The starting design is a helical minibinder of 63 residues, set against an HNH endonuclease from Archaea. Nothing here comes from a binding experiment: every structure and effect is a prediction.

Target sequence: MSISLKQLEKAIKKSYCRESCHYKFLWDDKSLPDSAGHCRVVSLIVNDYFGGDILYSNVKGNPKWDHYWNRLDNGKEVDFTMDQFPKNVKFVKFKIISRKDVLSSKRTQKGYRILKKRLFKIL

Starting binder: MRKLTKEIYEAMAKKLSGEKRKRFLEAAKPYIGQELDIYDLAGIFDEVDLDDEEIYKLLEVLQ

Modelled complex:
């Protein structure tokens, strides 16, 4: 039986933890949702289950505020970590980024391993 | 409020040594005199290979 996007999103939200977050200071900031610091890892997991492209951009006017999300083969964009942004956020033109490039960071590799393990226990 | 004064920039750099200090000085230099949000900090730290303990030591200086 295949998992739905809604089922995956629900399971991911239950799986977030301090250890899977890219920077612990993001997790420790209580003004941020649990999804903050997870966009790289979540994009990899969505890609695991549904394939497609991983998209990369940054917030318009803030080149250091990176964002990663997904576009499925049918063209549907999937973004489970969008709640970290203000409602009126705008992004520069996205590019497609490879799994290898997303996983080039040791912090991403660690978060991915941890979140996948926790997700496996829930699903 | 997290303004990166030149004094704070230099104090943060002194918490680091070697390549980490050099990388921090380069990454943070454009931000001198600016108020940093949490994502500016994440962007700076992306350029420097720090562990979380090192990051928190720098954040203590910035406060």
């Amino acid at each position: 039986m295949s998992i739905s996007l809604k089922q995956l999103e629900k399971a991911i939200k239950k799986s977030y933890c301090r250890e899977s977050c890219h920077y612990k200071f993001l997790w420790d900031d209580k003004s941020l949702p649990d999804s903050a610091g997870h966009c790289r890892v979540v994009s990899l997991i969505v890609n695991d289950y549904f394939g497609g492209d991983i998209l990369y951009s940054n917030v318009k006017g803030n080149p250091k505020w990176d964002h990663y999300w997904n576009r499925l083969d049918n063209g549907k964009e999937v973004d489970f970590t969008m709640d970290q942004f203000p409602k009126n956020v705008k992004f520069v033109k996205f590019k497609i980024i490879s799994r290898k490039d997303v996983l080039s960071s040791k912090r991403t590799q660690k978060g991915y391993r941890i979140l996948k393990k926790r997700l496996f226990k829930i699903l | 409020m997290r303004k990166l004064t030149k004094e704070i920039y230099e104090a943060m750099a002194k918490k680091l040594s070697g390549e980490k200090r050099k990388r921090f000085l380069e990454a943070a230099k454009p931000y001198i005199g600016q108020e940093l949000d949490i994502y500016d900090l994440a962007g700076i730290f992306d350029e420097v290979d720090l562990d979380d303990e090192e990051i928190y030591k720098l954040l203590e200086v910035l406060q």

The binder presents mainly its third and fourth helices. Its Ile38, Leu41, Ala42, Phe45, Ile55, Tyr56 and Leu59 gather around the target's Tyr23 and Phe25, while binder Tyr39 rests on target Trp65. Binder Asp46 forms a salt bridge with target Arg40, and binder Asp52 pairs with target Lys24 and Arg107. Each design below is compared with the baseline, the best design up to that point.

## Design 1: position 38

Binder Ile38, in helix 3, lies against target Phe25, Leu26 and Asp29. What happens on changing Ile38 to Ser?

Prediction: The effect is positive, and Ser38 enters the baseline. Serine hydrogen-bonds to target Asp29, and binder Tyr39 and Ala42 gain packing, although binder Asp52 loses a hydrogen bond. A small hydroxyl group probably suits the neighboring carboxylate better than a branched hydrocarbon does.

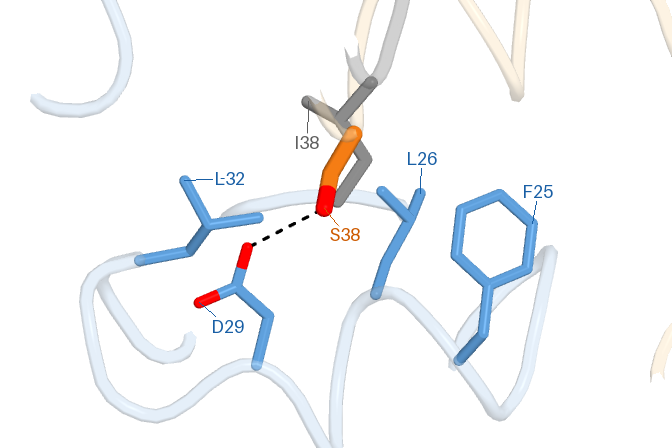
Ile38 to Ser near target Phe25, Leu26, Asp29 and Leu32, with the old side chain gray, the new one orange and target residues blue. In every panel, a dashed line is a polar contact in that particular model; the description keeps to bonds found in a majority of the models.

## Design 2: position 46

Binder Asp46, in helix 3, hydrogen-bonds to target Tyr23 and pairs with Arg40, but sits near the target's like-charged Asp66. How does lengthening Asp46 to Glu fare?

Prediction: It scores far below the baseline. Glutamate keeps the same bonds, but the binder shifts and loses packing on target Leu26, Ala36 and Lys64. Accommodating the extra length may displace the rest of this interface.

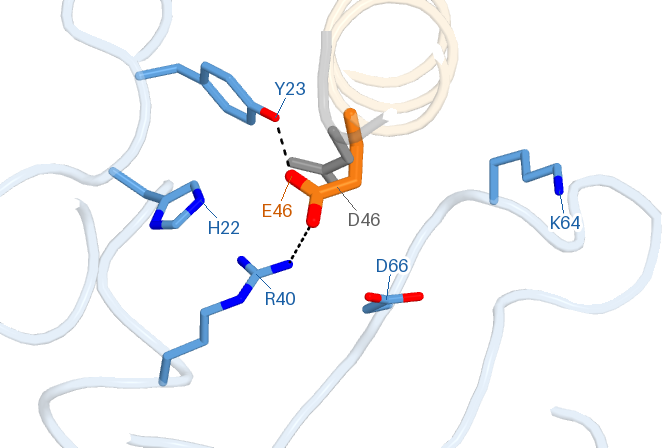
Asp46 to Glu, with target Tyr23, Arg40 and Asp66.

## Design 3: positions 39 and 46

Binder Tyr39, in helix 3, now touches target Leu32, Ala36, Trp65 and Gln84. What if Tyr39 to Leu accompanies Asp46 to Glu, the substitution beside target Tyr23 and Arg40?

Prediction: The pair is harmless but brings no gain, so the baseline stays. Leucine meets target Trp65 and Phe85, and glutamate adds a hydrogen bond to target His22. Since only Leu39 distinguishes this from the previous design, it appears to offset the cost of Glu46, perhaps by giving the helix room to settle.

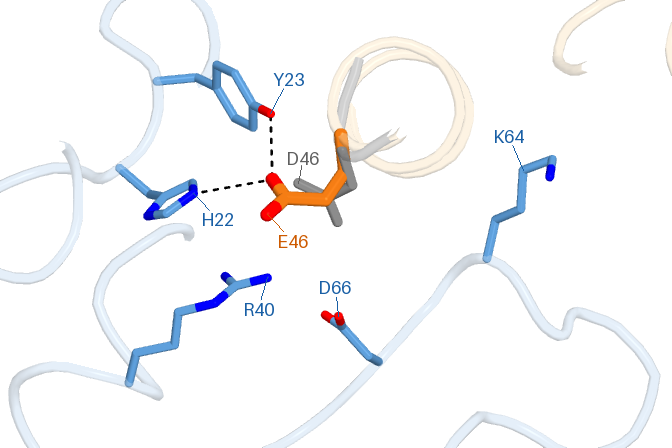
Asp46 to Glu in the paired design, with target His22, Tyr23 and Arg40.

## Design 4: position 32

Binder Ile32 sits in a loop, with no lasting contact to the target. Does trimming Ile32 to Val matter?

Prediction: The design scores about level with the baseline and is not kept. Valine also stays clear of the target, which probably explains why the missing carbon goes unnoticed.

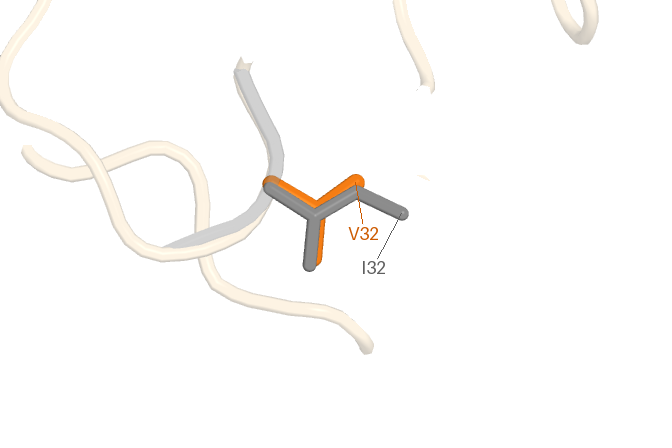
Ile32 to Val, with no target residue near enough to draw.

## Design 5: position 51

Binder Asp51, another loop residue, only grazes target Arg107. What comes of changing Asp51 to Trp?

Prediction: The substitution is harmful. Despite its size, tryptophan makes no more contact than aspartate, so the contacts do not explain the drop. Losing a negative charge near the arginine is one possible cause.

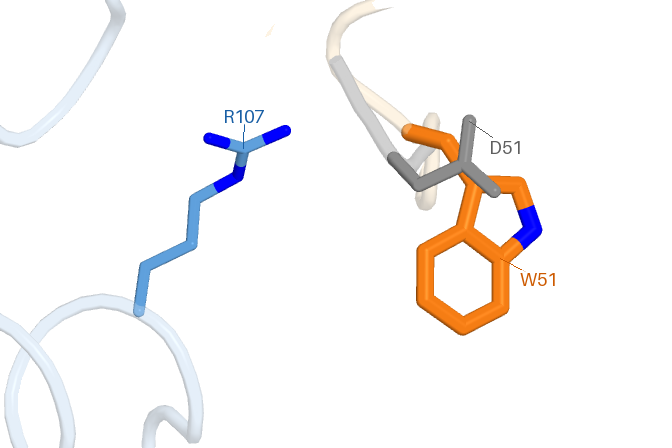
Asp51 to Trp beside target Arg107.

## Design 6: position 45

Binder Phe45, in helix 3, nestles against target Tyr23 and Phe25 and makes a backbone hydrogen bond with that tyrosine. What does adding a hydroxyl, Phe45 to Tyr, do?

Prediction: The effect is strongly negative, and the binder can no longer be placed reliably. The hydroxyl may be forced into a nonpolar patch without a hydrogen-bonding partner.

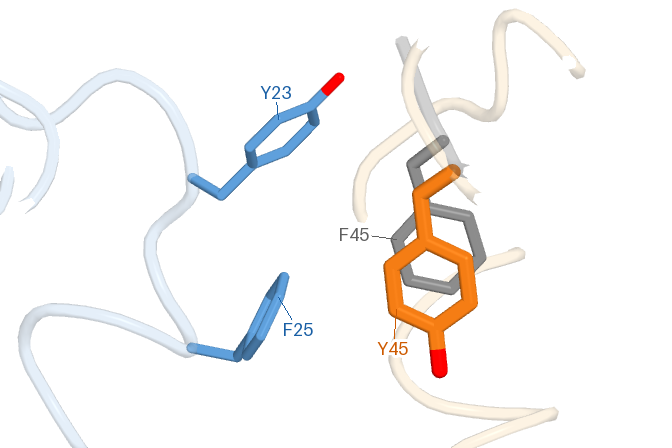
Phe45 to Tyr, with target Tyr23 and Phe25.

## Design 7: position 39

The ring of binder Tyr39 spans target Leu32, Ala36, Trp65 and Gln84. How does the interface respond to Tyr39 to Met?

Prediction: This design falls far below the baseline, with no dependable binding arrangement from which to read contacts. A slender, flexible side chain may brace against target Trp65 less well than a ring or a branched leucine.

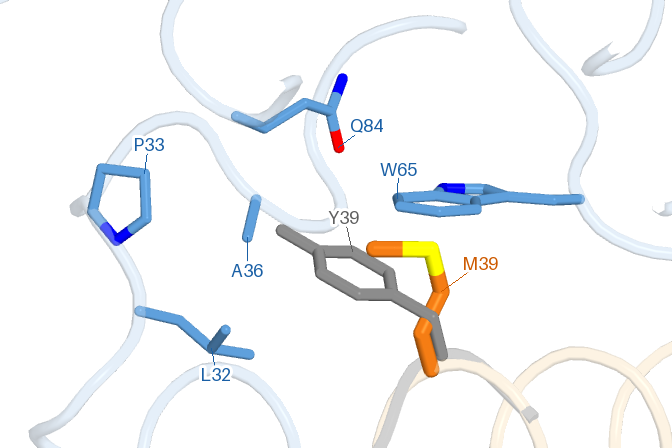
Tyr39 to Met, laid onto the earlier design's pose, with target Leu32, Ala36, Trp65 and Gln84.

## Design 8: positions 55 and 59

In helix 4, binder Ile55 contacts target Tyr23 and Phe25, and binder Leu59 also leans on the latter. What follows from Ile55 to Met together with Leu59 to Asn?

Prediction: The pair is very harmful, leaving the binder's placement uncertain. Thinner hydrophobic cover over target Phe25 is a plausible reason, but neither substitution can be blamed separately.

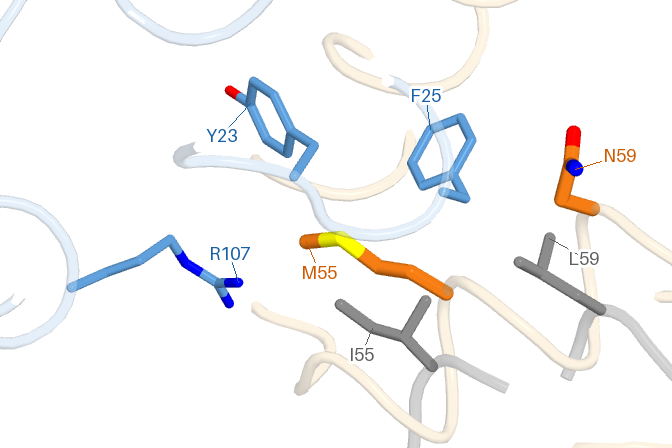
Ile55 to Met and Leu59 to Asn, with target Tyr23, Phe25 and Arg107.

## Design 9: position 45

Binder Phe45 brings its own ring to those of target Tyr23 and Phe25. What is the effect of Phe45 to Met?

Prediction: It is about neutral, and the baseline keeps phenylalanine. Methionine preserves the packing on both rings and the backbone hydrogen bond. Taken with the tyrosine result, this suggests that the position needs nonpolar bulk, which need not be aromatic.

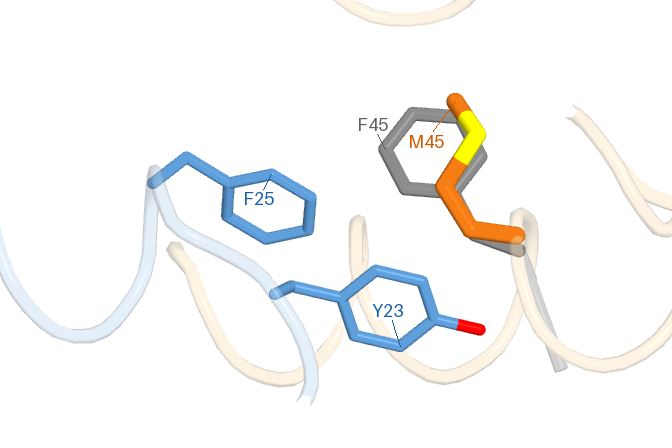
Phe45 to Met, with target Tyr23 and Phe25.

## Design 10: positions 43 and 56

Binder Gly43, in helix 3, hardly reaches target Lys64. Binder Tyr56, in helix 4, lies on target Phe25 and hydrogen-bonds to its backbone and to target Asp28. Where do Gly43 to Tyr and Tyr56 to Gln leave the design?

Prediction: It scores roughly even with the baseline and is set aside. The new tyrosine rests on target Lys64, which also gains a salt bridge with binder Asp40, while the glutamine finds no steady partner. Gains and losses may cancel, or both may be small.

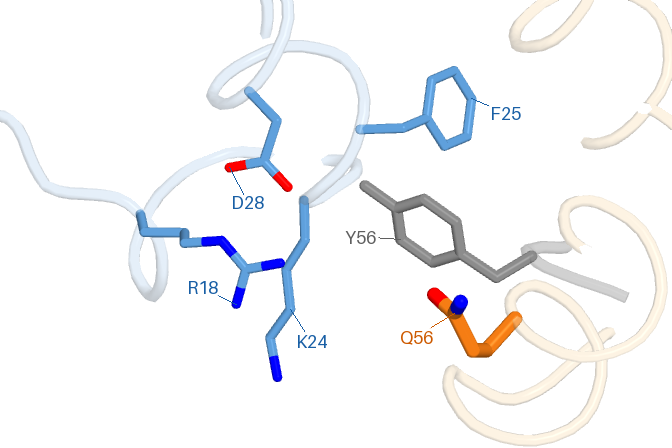
Tyr56 to Gln, with target Arg18, Lys24, Phe25 and Asp28.

## Design 11: position 38

Binder Ser38 hydrogen-bonds to target Asp29. How does a large nonpolar replacement, Ser38 to Phe, compare?

Prediction: It scores below the baseline. The ring touches target Phe25, Leu26, Asp29 and Leu32, but the hydrogen bond disappears, and binder Tyr39 and Ala42 lose some packing. As with isoleucine, broader contact here seems to be worth less than a small polar partner for the aspartate.

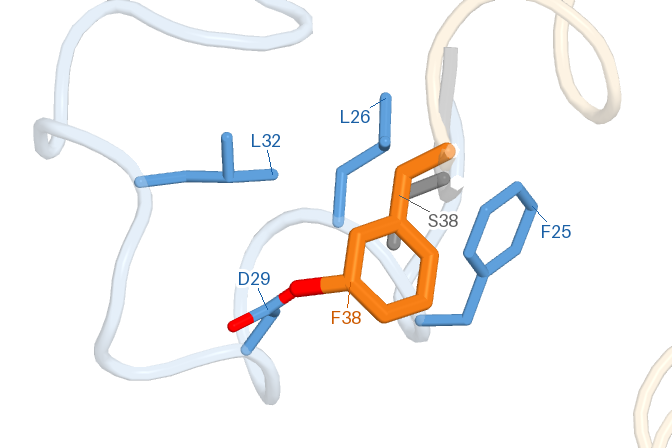
Ser38 to Phe, with target Phe25, Leu26, Asp29 and Leu32.

## Design 12: positions 37 and 39

Binder Asp37, in the loop before helix 3, has no stable target contact, whereas binder Tyr39 touches target Leu32, Ala36, Trp65 and Gln84. What do Asp37 to Ala and Tyr39 to Leu do together?

Prediction: The pair is helpful, and both substitutions join the baseline. Leucine settles against target Trp65 and Phe85, and alanine brushes that tryptophan. Binder Glu47 gains a salt bridge with target Lys64, while binder Tyr56 lets go of target Phe25. Leucine may fit the aromatic patch well, and removing a nearby charge may help, but their shares cannot be separated.

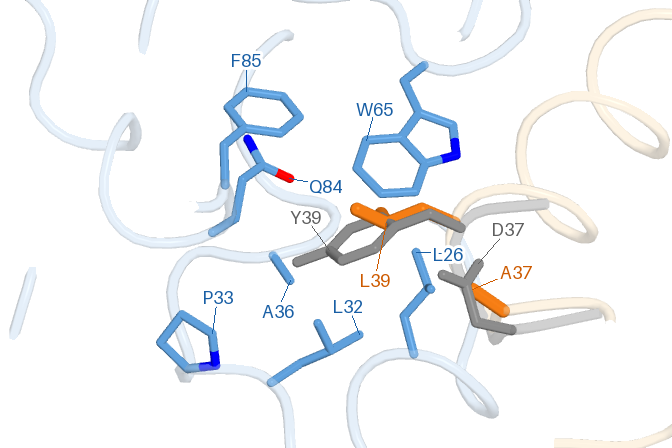
Tyr39 to Leu and Asp37 to Ala, with target Leu32, Trp65, Gln84 and Phe85.

## Design 13: positions 47 and 52

Binder Glu47, in helix 3, now pairs with target Lys64, and binder Asp52, in helix 4, with target Lys24 and Arg107. What about a charge reversal, Glu47 to Arg, alongside Asp52 to Glu?

Prediction: There is little net effect, and neither is carried forward. Arginine sits near the like charge of target Lys64 but bridges to target Asp66, while the new glutamate keeps only the bridge to target Arg107. Because the target's loop offers both charges, position 47 can probably find a partner either way.

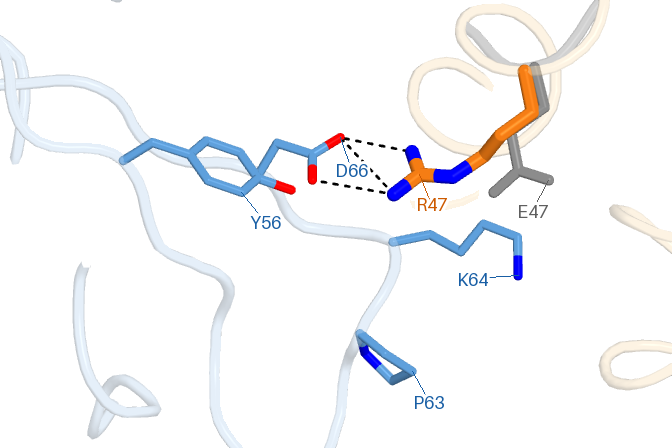
Glu47 to Arg, with target Pro63, Lys64 and Asp66.

## Design 14: positions 31 and 39

Binder Tyr31, in helix 2, leans on target Lys64, and binder Leu39 on target Trp65 and Phe85. How do Tyr31 to Trp and Leu39 to Gln fare?

Prediction: Their combined effect is negative. Tryptophan leaves the lysine and only skims target Asn62. Glutamine touches target Leu32 and Trp65 and hydrogen-bonds to the backbone of target Gln84, but loses target Phe85. A polar amide may suit this patch poorly, although the tryptophan could also contribute.

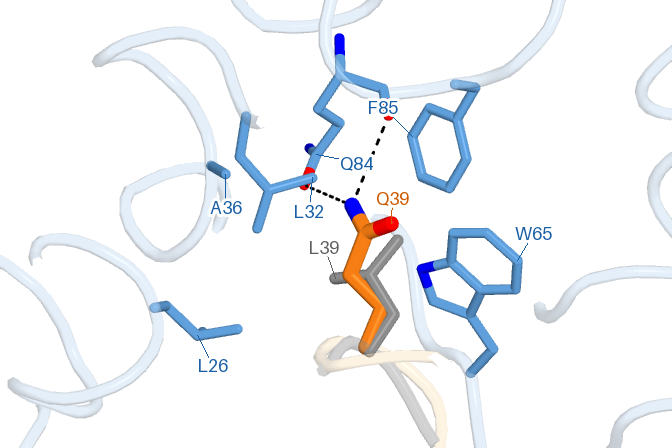
Leu39 to Gln, with target Leu32, Trp65, Gln84 and Phe85.

## Design 15: position 31

The baseline still rests binder Tyr31 on target Lys64. What happens with Tyr31 to Asn alone?

Prediction: The substitution is harmless, and the baseline is unchanged. Asparagine scarcely reaches the lysine, which instead gains a backbone hydrogen bond with binder Ala27. The ring's contact therefore seems dispensable.

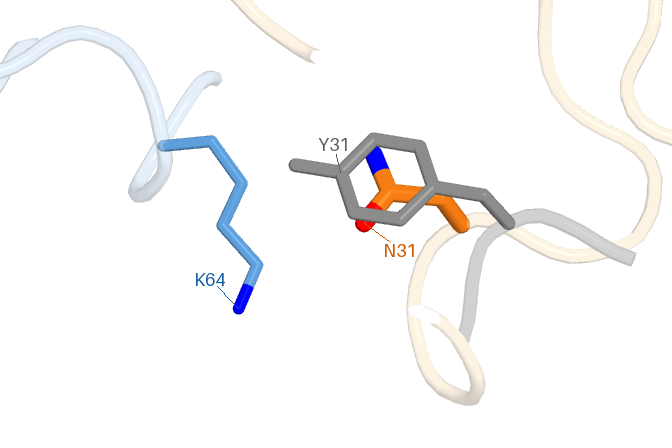
Tyr31 to Asn beside target Lys64.

## Design 16: position 40

Binder Asp40, in helix 3, hydrogen-bonds to target Trp65. What results from offering that tryptophan a hydrophobic neighbor, Asp40 to Ile?

Prediction: The design scores far below the baseline, and no trustworthy complex emerges. Isoleucine's side chain cannot accept the hydrogen bond, and its branching may crowd the site, though both explanations are inferences.

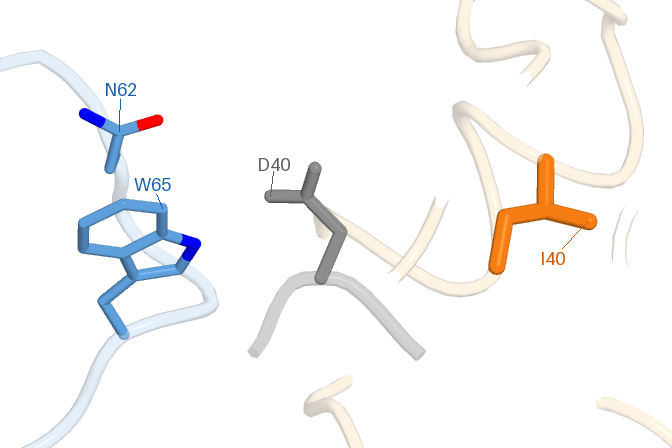
Asp40 to Ile, laid onto the earlier design's pose, with target Asn62 and Trp65.

## Design 17: positions 27 and 50

Binder Ala27, in helix 2, lightly touches target Lys64, while binder Leu50, in a loop, makes a backbone hydrogen bond with target Arg107. What is the result of Ala27 to Asp with Leu50 to Gln?

Prediction: The effect is large and negative. Aspartate remains at the fringe of target Lys64, which loses its salt bridge with binder Glu47. Glutamine hydrogen-bonds to target His22 and Tyr23 and touches target Arg107 without the former backbone bond. The new polar contacts may not repay those lost, but neither substitution is tested alone.

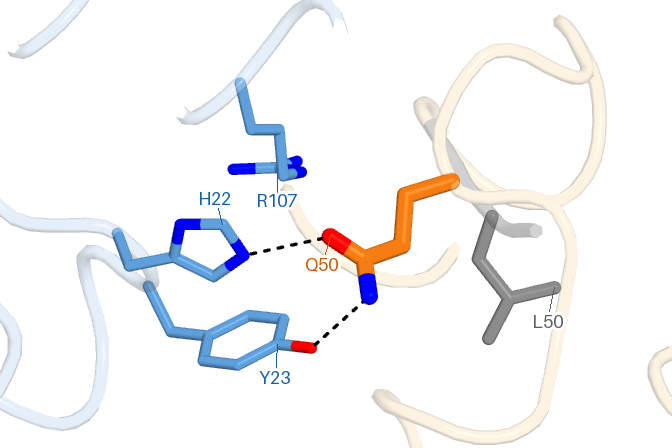
Leu50 to Gln, with target His22, Tyr23 and Arg107.

## What the target favors

The best design overall is design 12, which carries Asp37 to Ala, Ile38 to Ser and Tyr39 to Leu. It scores far above the starting design, and its interface is predicted with confidence.

Final binder: MRKLTKEIYEAMAKKLSGEKRKRFLEAAKPYIGQELASLDLAGIFDEVDLDDEEIYKLLEVLQ

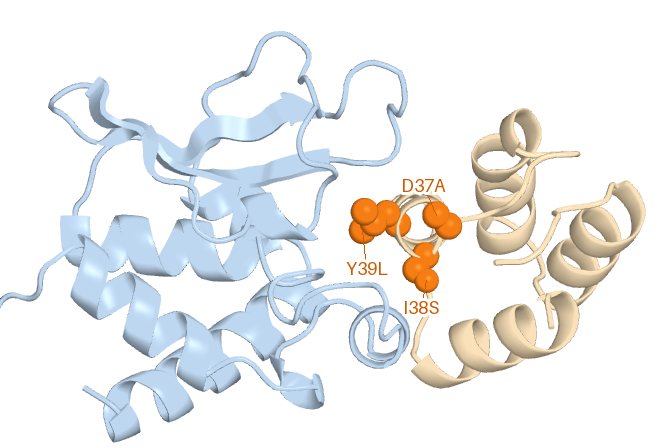
The whole final complex, with the target pale blue, the binder pale orange and side chains that differ from the start as orange spheres.

The predictions favor a nonpolar surface around target Tyr23 and Phe25, supplied by binder Leu41, Ala42, Phe45, Ile55 and Leu59, with methionine also acceptable at 45. They prefer a small hydrogen-bonding residue at binder position 38, facing target Asp29. Against target Trp65 and Phe85, they favor binder Leu39 in combination with Ala37.

Around this surface, the favored design keeps binder Asp40 for target Trp65, binder Asp46 for target Tyr23 and Arg40, and acidic binder residues 51 and 52 near target Arg107. Binder positions 31 and 32 allow some variation, as do 43, 47 and 56 within the pairs tried.

On the binder, the predictions argue against hydrophobic bulk at 38, methionine at 39, isoleucine at 40, tyrosine at 45, tryptophan at 51, and glutamate at 46 while Tyr39 remains. They also disfavor the pairs Met55 with Asn59, Trp31 with Gln39, and Asp27 with Gln50. Matching each side chain's size and polarity to its patch appears to matter more than adding contacts.